The target was sporulation protein YqfC from Clostridiales Family XVII. Incertae Sedis.

Target sequence: MSGKGRTIQRFTEILEIPPEVLVNVPRVEVVGHLQFRVENHRGLEQYEPHRVVLRIPDGRLIVTGRELVIGWIDKNELLVTGQVRSLVFKAGNL

Starting antibody Fv, numbered sequentially along each chain: VH: QVQLVQSGAEVKKPGSSVKVSCKASGYTFTFSAIEWVRQAPGQGLEWMGIIDPIDGYTDYNQRFKGRVTITADESTSTAYMELSSLRSEDTAVYYCARANEAYGRSLDLWGQGTLVTVSS VL: DIVMTQTPLSLSVTPGQPASISCRSSQSLVGEFYLGYLHWYLQKPGQSPQLLIYEVSNRFSGVPDRFSGSGSGTDFTLKISRVEAEDVGVYYCMQYWNFTSTFGQGTKLEIK

The predicted pose of the binder on its target:
């Protein structure tokens, strides 16, 4: 990319996420207060109808709510339905 | 420096309560859970319970359920453990410890311990 | 409740010799999607406990490489390749599962 297209180059690069980054980060989809879906989780540390804790590559995802139910789970994905109240990404201390 | 500093030793009578404080410094208090562990004289470690300061979630060893209350004050970075209806069997050193998510929630930082003596 | 059983409860070792401590869980610590963790601690005389090994086999910062951990499922082992005088104390395994913790009963290590 040349200096002549410097602004255009940055714009194009910002819009494209390298595939190797997407493999290593959690992707969270939330549909209102009704459900959430997580890709690239590292396992379920806690499940209660009011609190779900997932290990993710660089910390934990904590989801609170009411009547939370695991719709399905496999090695890559988790779907939870119910009344979603909050989602928190929790970094670890080092 | 990263540390947990506990309140001083206490002598209590049976039937009373004790509240031990655990002040955290040098790290973000809400990023780690605090666990409480006790050790009676000459005995092993006994887990009492946990608090996650980020949302106030607690869970307790069933053995202490009803007598132990764990709280946290985010504004002072301090966790508390209160044990009620004390008995002589509750004489022990009480520790707080940080459960570090980066290390599988291992207890990577411990307070100095608080001796609670329950005697009639 | 999960029970963690350590063997032996007491160990007397000649300096420079190896030592091995076993920890057995009453339930497997890892399900297909549920995570449990196993850690080891040392309590030296007159001190608070200190972390040695986290997540079965990872040495914590500052822990000598003569310490190693292994195991899976229900059976876990802490090994010291060459015991030194500073290694005396009580060793505990600890299981973390579903936001609760359980300690083994401890193994006292002494120098012979």
């Amino acid at each position: 990319m040349s200096g002549k297209g410097r602004t255009i180059q940055r714009f194009t690069e910002i819009l494209e996420i390298p595939p190797e980054v997407l493999v290593n980060v959690p992707r969270v989809e939330v549909v209102g207060h009704l459900q959430f879906r997580v890709e690239n989780h590292r396992g379920l540390e806690q499940y209660e109808p009011h609190r779900v804790v997932l290990r993710i590559p660089d910390g934990r995802l904590i989801v609170t709510g009411r009547e939370l139910v695991i719709g399905w789970i496999d090695k890559n994905e988790l779907l939870v339905t119910g009344q979603v109240r909050s989602l928190v990404f929790k970094a670890g201390n080092l | 420096q990263v540390q947990l500093v506990q309140s001083g030793a206490e002598v209590k009578k049976p039937g009373s309560s004790v509240k031990v404080s655990c002040k955290a410094s040098g790290y973000t208090f809400t990023f780690s859970a605090i666990e409480w562990v006790r050790q009676a004289p000459g005995q092993g470690l006994e887990w009492m319970g946990i608090i996650d300061p980020i949302d106030g979630y607690t869970d307790y060893n069933q053995r202490f359920k009803g007598r132990v209350t764990i709280t946290a004050d985010e504004s002072t970075s301090t966790a508390y453990m209160e044990l009620s209806s004390l008995r002589s069997e509750d004489t022990a050193v009480y520790y707080c410890a940080r459960a570090n998510e980066a290390y599988g929630r291992s207890l990577d930082l411990w307070g100095q311990g608080t001796l609670v003596t329950v005697s009639s | 409740d999960i029970v963690m059983t350590q063997t032996p409860l007491s160990l007397s070792v000649t300096p420079g010799q190896p030592a091995s401590i076993s920890c057995r869980s009453s339930q497997s610590l890892v399900g297909e999607f549920y995570l449990g963790y196993l850690h080891w601690y040392l309590q030296k005389p007159g001190q608070s406990p200190q972390l040695l090994i986290y997540e079965v086999s990872n040495r914590f910062s500052g822990v000598p490489d003569r310490f190693s951990g292994s195991g899976s499922g229900t059976d876990f082992t802490l090994k010291i390749s060459r015991v030194e005088a500073e290694d005396v104390g009580v060793y505990y395994c600890m299981q973390y599962w579903n936001f609760t913790s359980t300690f083994g009963q401890g193994t006292k290590l002494e120098i012979k």

All structures here were predicted, and every binding verdict was computed from them rather than measured.

## Step 1: VH D52N/G104S

The predicted binding verdict on VH D52N/G104S was far worse than on the starting template. VH D52 had formed salt bridges with target R51 and K90, while VH G104 had only grazed target R60. The variant could not be placed reliably on the target. Removing a negative charge beside basic side chains was a plausible cause, but the swaps were not tested separately. The template stayed unchanged.

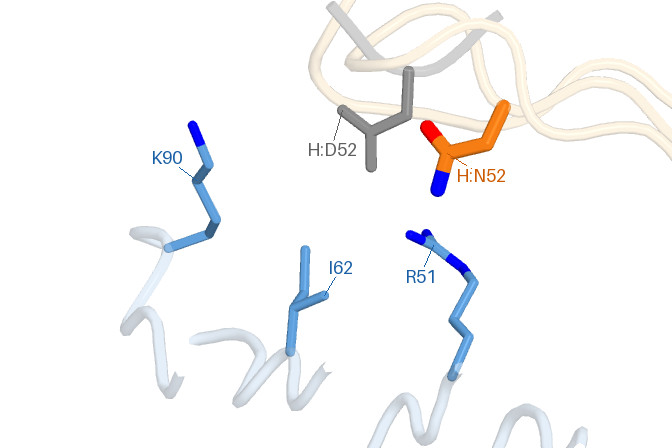
VH D52N beside target R51, I62 and K90, with the old side chain gray, the new one orange and target residues blue. The close-ups each come from a single predicted structure, whose polar contacts are dashed; the text follows the consensus of the predictions, so the two can differ.

## Step 2: VL Y34L

For variant VL Y34L, predicted affinity was higher than the template's. In CDR-L1, the tyrosine had rested against target L44, and the leucine reached both L44 and Q46. VL N98 gained a hydrogen bond to the backbone of target Y47, although VL L35 lost its packing against target E45 and R55. The smaller hydrophobic side chain may have let the VL loops settle better along this strand. The variant became the template.

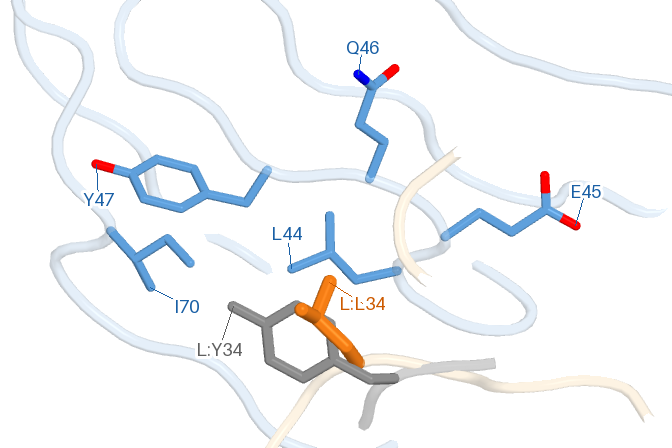
VL Y34L with target L44, E45, Q46, Y47 and I70.

## Step 3: VL Y37R

Scoring VL Y37R returned a large predicted loss. The CDR-L1 tyrosine had packed against target E45 and hydrogen-bonded to both E45 and R55. With arginine, no dependable binding pose emerged. Although arginine could in principle pair with a glutamate, target E45 had basic neighbours, so a neutral hydrogen-bonding ring probably suited the spot better than another positive charge. The swap was dropped.

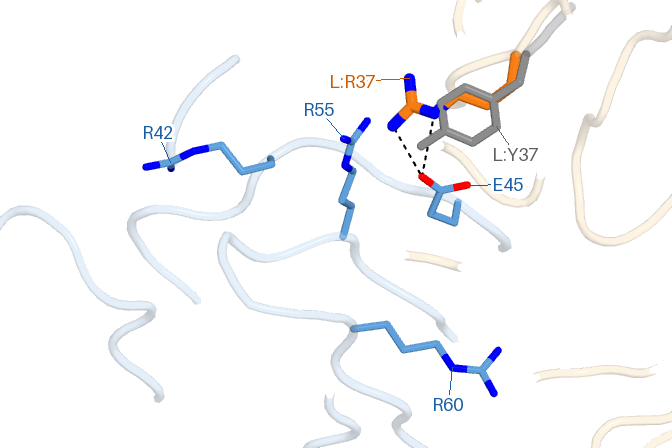
VL Y37R among target R42, E45, R55 and R60.

## Step 4: VL N98Y

The VL N98Y variant was predicted to be a far weaker binder than the template. The CDR-L3 asparagine had lain against target Q46 and hydrogen-bonded to the backbone of target Y47. The variant's placement was too uncertain to assign new contacts. A bond to the backbone demands a particular reach and angle, which the short amide presumably supplied and tyrosine did not. The asparagine was retained.

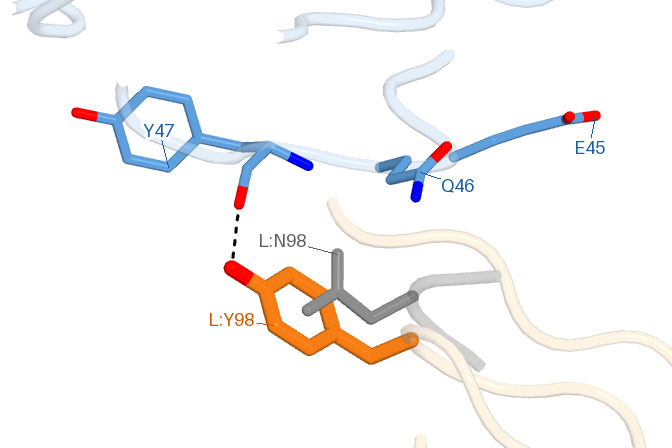
VL N98Y next to target E45, Q46 and Y47.

## Step 5: VH R105Y

With VH R105Y in the binder, predicted binding improved. The CDR-H3 arginine had made a salt bridge with target E45, but its charge also sat close to target R60 and K90. Tyrosine packed against target E45 and hydrogen-bonded to both E45 and R60. A hydroxyl can donate and accept, so it likely served the acid and the base alike while relieving repulsion.

Elsewhere, the VH T28 backbone bonded to target N93, VH F31 reached target G92 and VL L35 regained target E45, while VL E55 lost its salt bridge to target R55. The swap was carried forward.

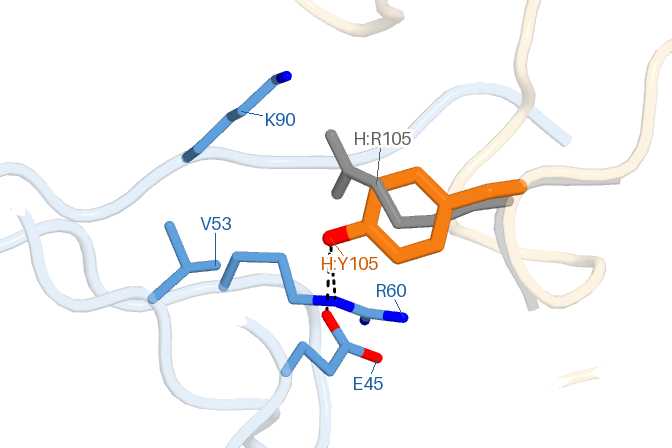
VH R105Y with target E45, V53, R60 and K90.

## Step 6: VH A102V/VL F99S

Variant VH A102V/VL F99S had higher computed affinity than the template. In CDR-H3, alanine had only brushed target N93 and L94, whereas valine packed against target G92. In CDR-L3, serine kept the contact with target Q46 that phenylalanine had made. VH Y57 gained packing and a hydrogen bond with target E48, which also came near the like-charged VH D59. Better filling by valine or room freed by serine could have helped, and neither could be credited alone. Both entered the template.

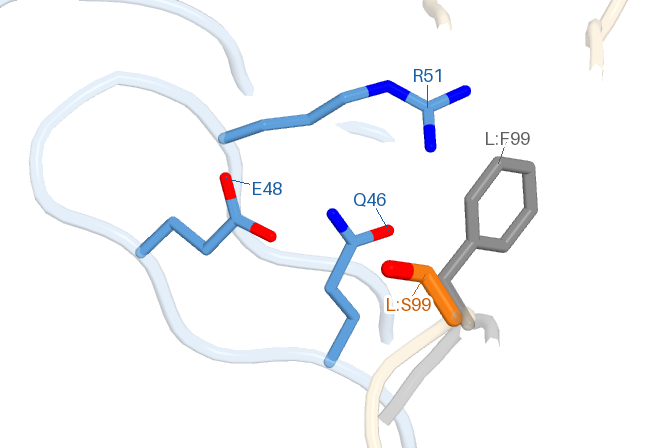
VL F99S near target Q46, E48 and R51.

## Step 7: VH N100L

VH N100L scored as a predicted loss. The CDR-H3 asparagine had hydrogen-bonded to the backbone of target N93, and leucine merely leaned on that residue. VH V102 also lost its contact with target G92, and VH Y105 its bond to target R60. Leucine is similar in size but has no polar side-chain atoms, which suggested that the amide's bond helped position the surrounding loop. The template was kept.

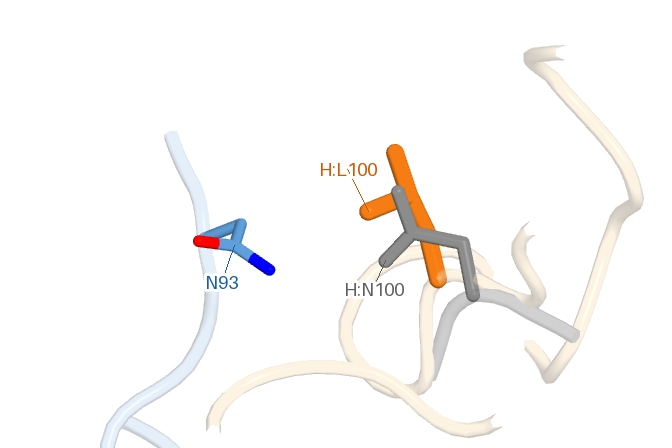
VH N100L beside target N93.

## Step 8: VL Y37W/N98P

The VL Y37W/N98P variant was modelled as a much weaker binder than the template. VL Y37 had hydrogen-bonded to target E45, and VL N98 to the backbone of target Y47. No trustworthy complex was obtained for the variant. Tryptophan lacks the tyrosine hydroxyl, and proline lacks the amide and constrains the loop, so either swap might have been damaging. Neither was kept.

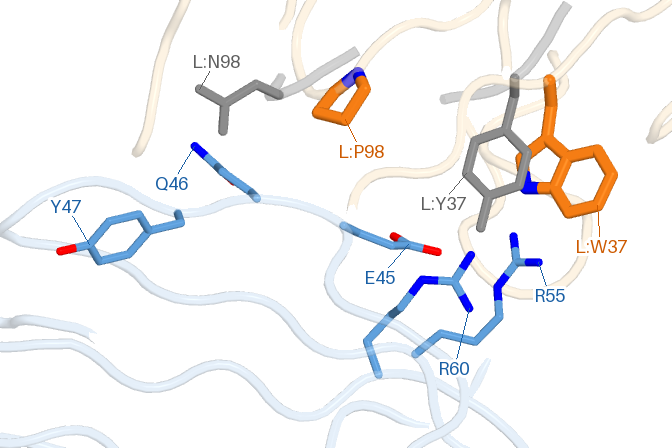
VL Y37W/N98P with target E45, Q46, Y47, R55 and R60.

## Step 9: VL F33H

Predicted binding held steady with VL F33H. The CDR-L1 phenylalanine had covered a hydrophobic patch of target L44, I70 and I73, of which histidine touched only I73. Since the narrower contact carried no clear cost, full coverage of that patch appeared dispensable, at least with a ring still present. The template retained phenylalanine.

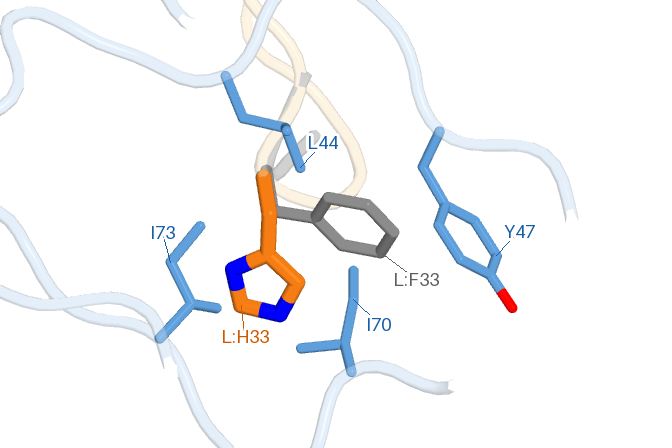
VL F33H with target L44, Y47, I70 and I73.

## Step 10: VH Y27L

For variant VH Y27L, expected affinity fell below the template's. The CDR-H1 tyrosine had packed against target N93, but leucine found no lasting contact. The backbone bond from VH T28 to target N93 disappeared too, as did the packing of VH F31 against target A91 and G92. The larger aromatic side chain seemed to help hold the target's C-terminal tail against this loop. The swap was set aside.

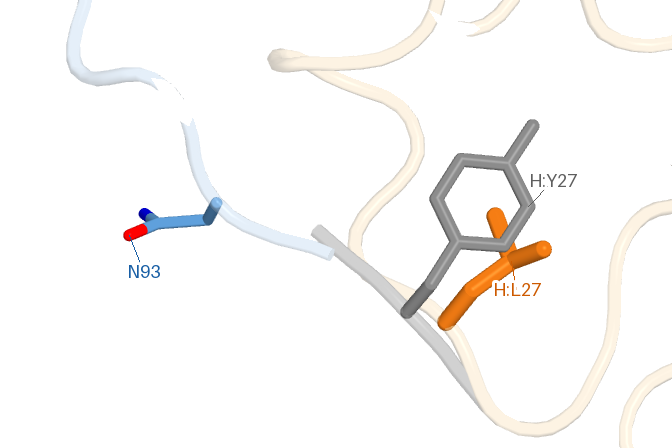
VH Y27L next to target N93.

## Step 11: VH E101D/VL N98W

Scoring VH E101D/VL N98W gave a predicted loss. In CDR-H3, aspartate preserved the salt bridge to target K90 and the backbone bond to target R60, but no longer packed against R60. In CDR-L3, tryptophan gave up the asparagine's contact with target Q46 and its bond to the Y47 backbone, instead resting on target Y47 and bonding to E48.

VL L34 lost target Q46 and VH Y57 its packing on target E48, while VH Y105 and VL F33 added contacts. The new interactions apparently did not repay the old, though the cost could not be assigned to one swap. The template stood.

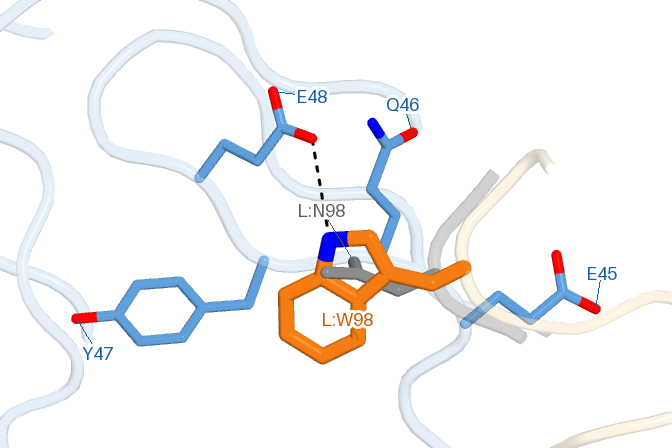
VL N98W along target E45, Q46, Y47 and E48.

## Step 12: VH Y105R

The VH Y105R variant was a weaker predicted binder than the template. Restoring arginine brought back the salt bridge with target E45, but sacrificed the hydrogen bond to target R60 and again put positive charge near R60 and K90. VL L35 also slipped off target E45. This mirrored step 5 and supported the inference that a salt bridge was a poor trade when like charges surrounded it. Tyrosine stayed.

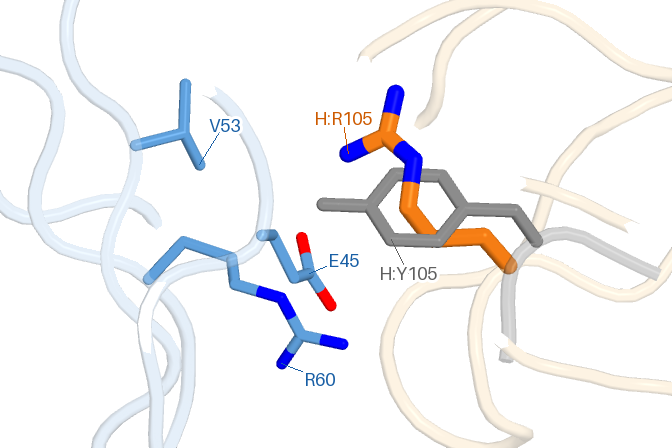
VH Y105R with target E45, V53 and R60.

## Step 13: VH F31I/Y57F

With VH F31I/Y57F, computed binding worsened. In CDR-H1, isoleucine touched target N93 in place of A91 and G92. In CDR-H2, phenylalanine still lay against target Q46 and R51, but lost the tyrosine's hydrogen bonds to Q46 and E48 and its packing on E48 and H50. VH Y27, T28 and N100 also lost their interactions with target N93. Both the missing hydroxyl and a disturbed target tail were plausible causes, and the pair was discarded.

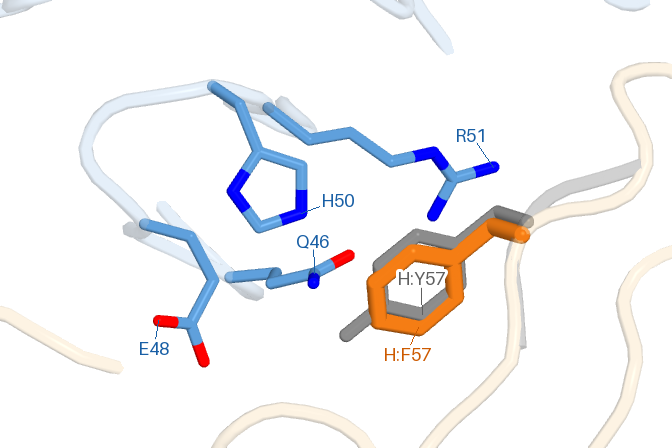
VH Y57F among target Q46, E48, H50 and R51.

## Step 14: VH F31H

Variant VH F31H had a predicted affinity similar to the template's. Histidine lay against target A91 and G92 just as phenylalanine had. This part of the tail seemed to accept a smaller, more polar ring, so strong hydrophobicity was probably not required. The template did not change.

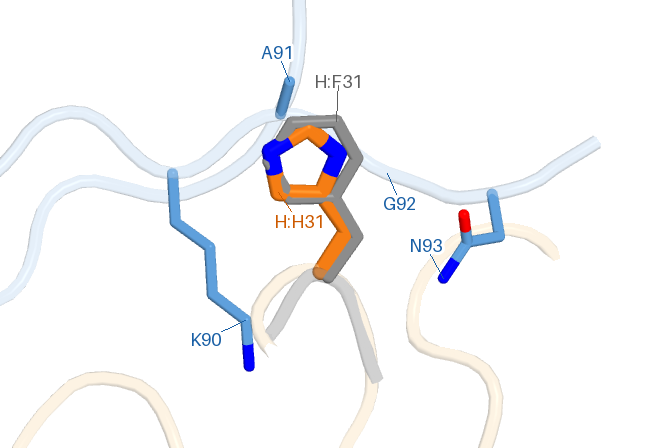
VH F31H beside target K90, A91, G92 and N93.

## Step 15: VH Y105T/VL L34K

VH Y105T/VL L34K scored as a large predicted loss. Threonine scarcely reached target E45 and R60, the tyrosine's hydrogen-bond partners. Lysine only skimmed target L44 and E45, where leucine had packed against L44 and Q46. Threonine was probably too short and lysine a poor match for a partly hydrophobic surface, but their shares of the loss were unresolved. Neither swap went forward.

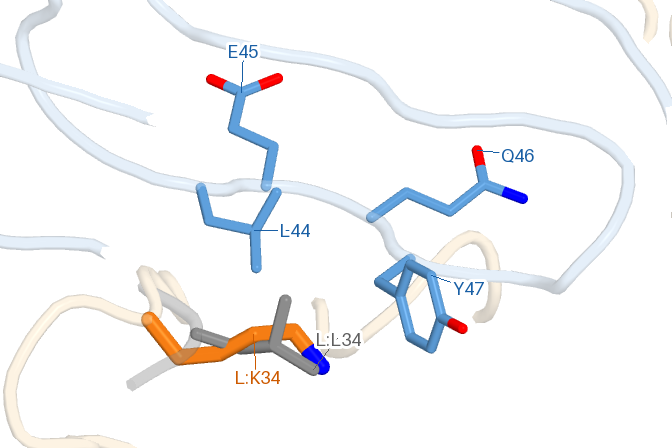
VL L34K with target L44, E45, Q46 and Y47.

## Step 16: VL N98D

The VL N98D variant was expected to bind far more weakly than the template. Its position on the target could not be established, leaving no counterpart to the asparagine's contacts with target Q46 and the Y47 backbone. Aspartate has nearly the same shape, but its side chain cannot donate a hydrogen bond and would bring negative charge near target E45 and E48. Together with the earlier swaps here, this pointed to a need for the neutral amide, which was kept.

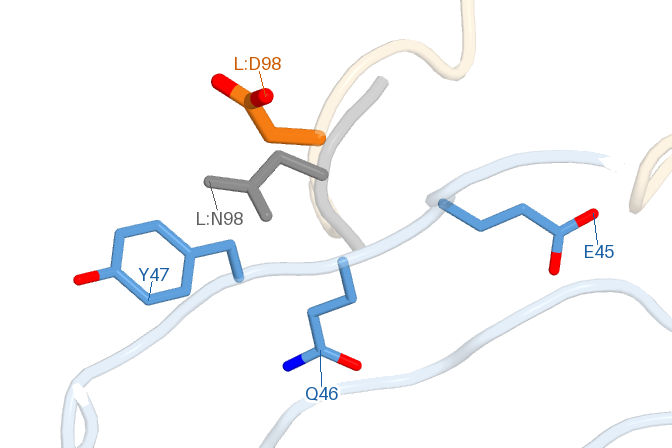
VL N98D laid onto the template's pose, with target E45, Q46 and Y47.

## Step 17: VH V102N

The predicted binding verdict on VH V102N was essentially unchanged. Asparagine kept the valine's contact with target G92 and added a hydrogen bond to the backbone of target N93, while VH Y103 reached target L94. The added contacts did not explain the flat result, though the cost of stripping water from the amide may have offset them. Valine remained in the template.

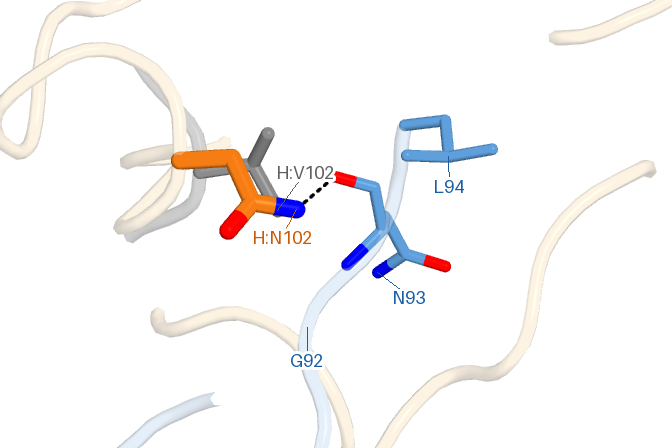
VH V102N near target G92, N93 and L94.

## Step 18: VH F31A

For variant VH F31A, modelled affinity was about level with the template's. Alanine still touched target G92 but no longer A91, and VH E101 gained packing against target K90. Taken with the histidine result, this suggested that the ring at VH 31 contributed little overall. The swap was not adopted.

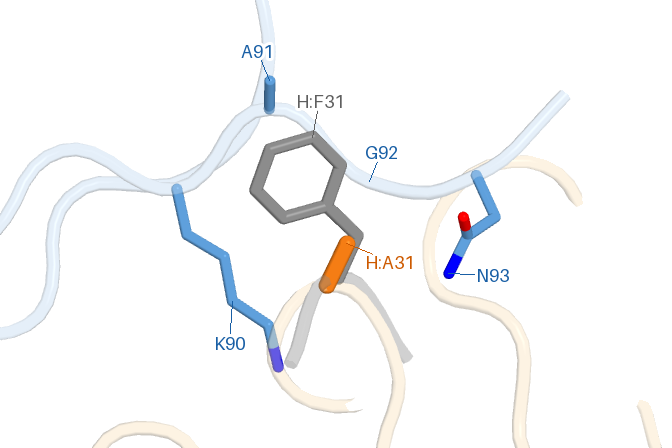
VH F31A with target K90, A91, G92 and N93.

## The resulting template

The best design was the template from step 6, carrying VH A102V/R105Y and VL Y34L/F99S. It ranked far above the start in predicted binding, and its interface was modelled with confidence.

Final sequence: VH: QVQLVQSGAEVKKPGSSVKVSCKASGYTFTFSAIEWVRQAPGQGLEWMGIIDPIDGYTDYNQRFKGRVTITADESTSTAYMELSSLRSEDTAVYYCARANEVYGYSLDLWGQGTLVTVSS VL: DIVMTQTPLSLSVTPGQPASISCRSSQSLVGEFLLGYLHWYLQKPGQSPQLLIYEVSNRFSGVPDRFSGSGSGTDFTLKISRVEAEDVGVYYCMQYWNSTSTFGQGTKLEIK

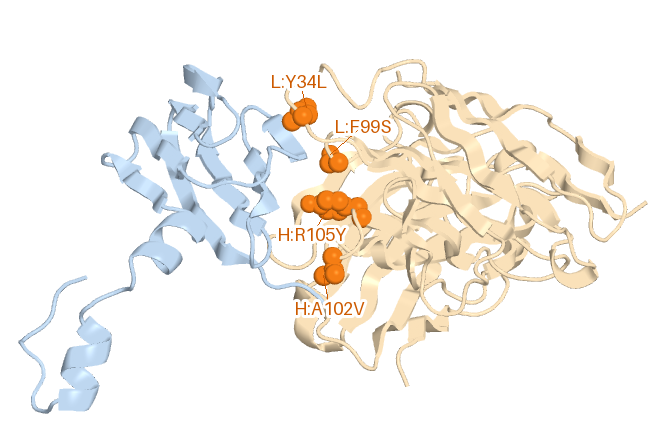
The whole final complex, with the target pale blue, the binder pale orange and side chains that differ from the start as orange spheres.

## What the predictions favored

Along the target strand from E45 to E48, the predictions favored neutral side chains able to hydrogen-bond. Tyrosine suited VH 105 and VL 37, where target E45 lay among basic residues, and asparagine suited VL 98, facing the target Y47 backbone. Leucine was preferred to tyrosine at VL 34, against target L44 and Q46. VH Y57 also bonded to this strand, although its hydroxyl was never tested alone.

At the target's tail, the models favored an aromatic VH Y27 and the amide of VH N100, both engaging target N93. Acidic VH D52, D55 and E101 met the basic patch of target R51 and K90, though none was varied in isolation. VH V102 and VL S99 were favored as a pair. There was latitude for histidine or alanine at VH 31, asparagine at VH 102 and histidine at VL 33.

The predictions argued against arginine at VH 105 or VL 37, leucine at VH 27 or VH 100, and replacing VL N98, even with the similarly shaped aspartate.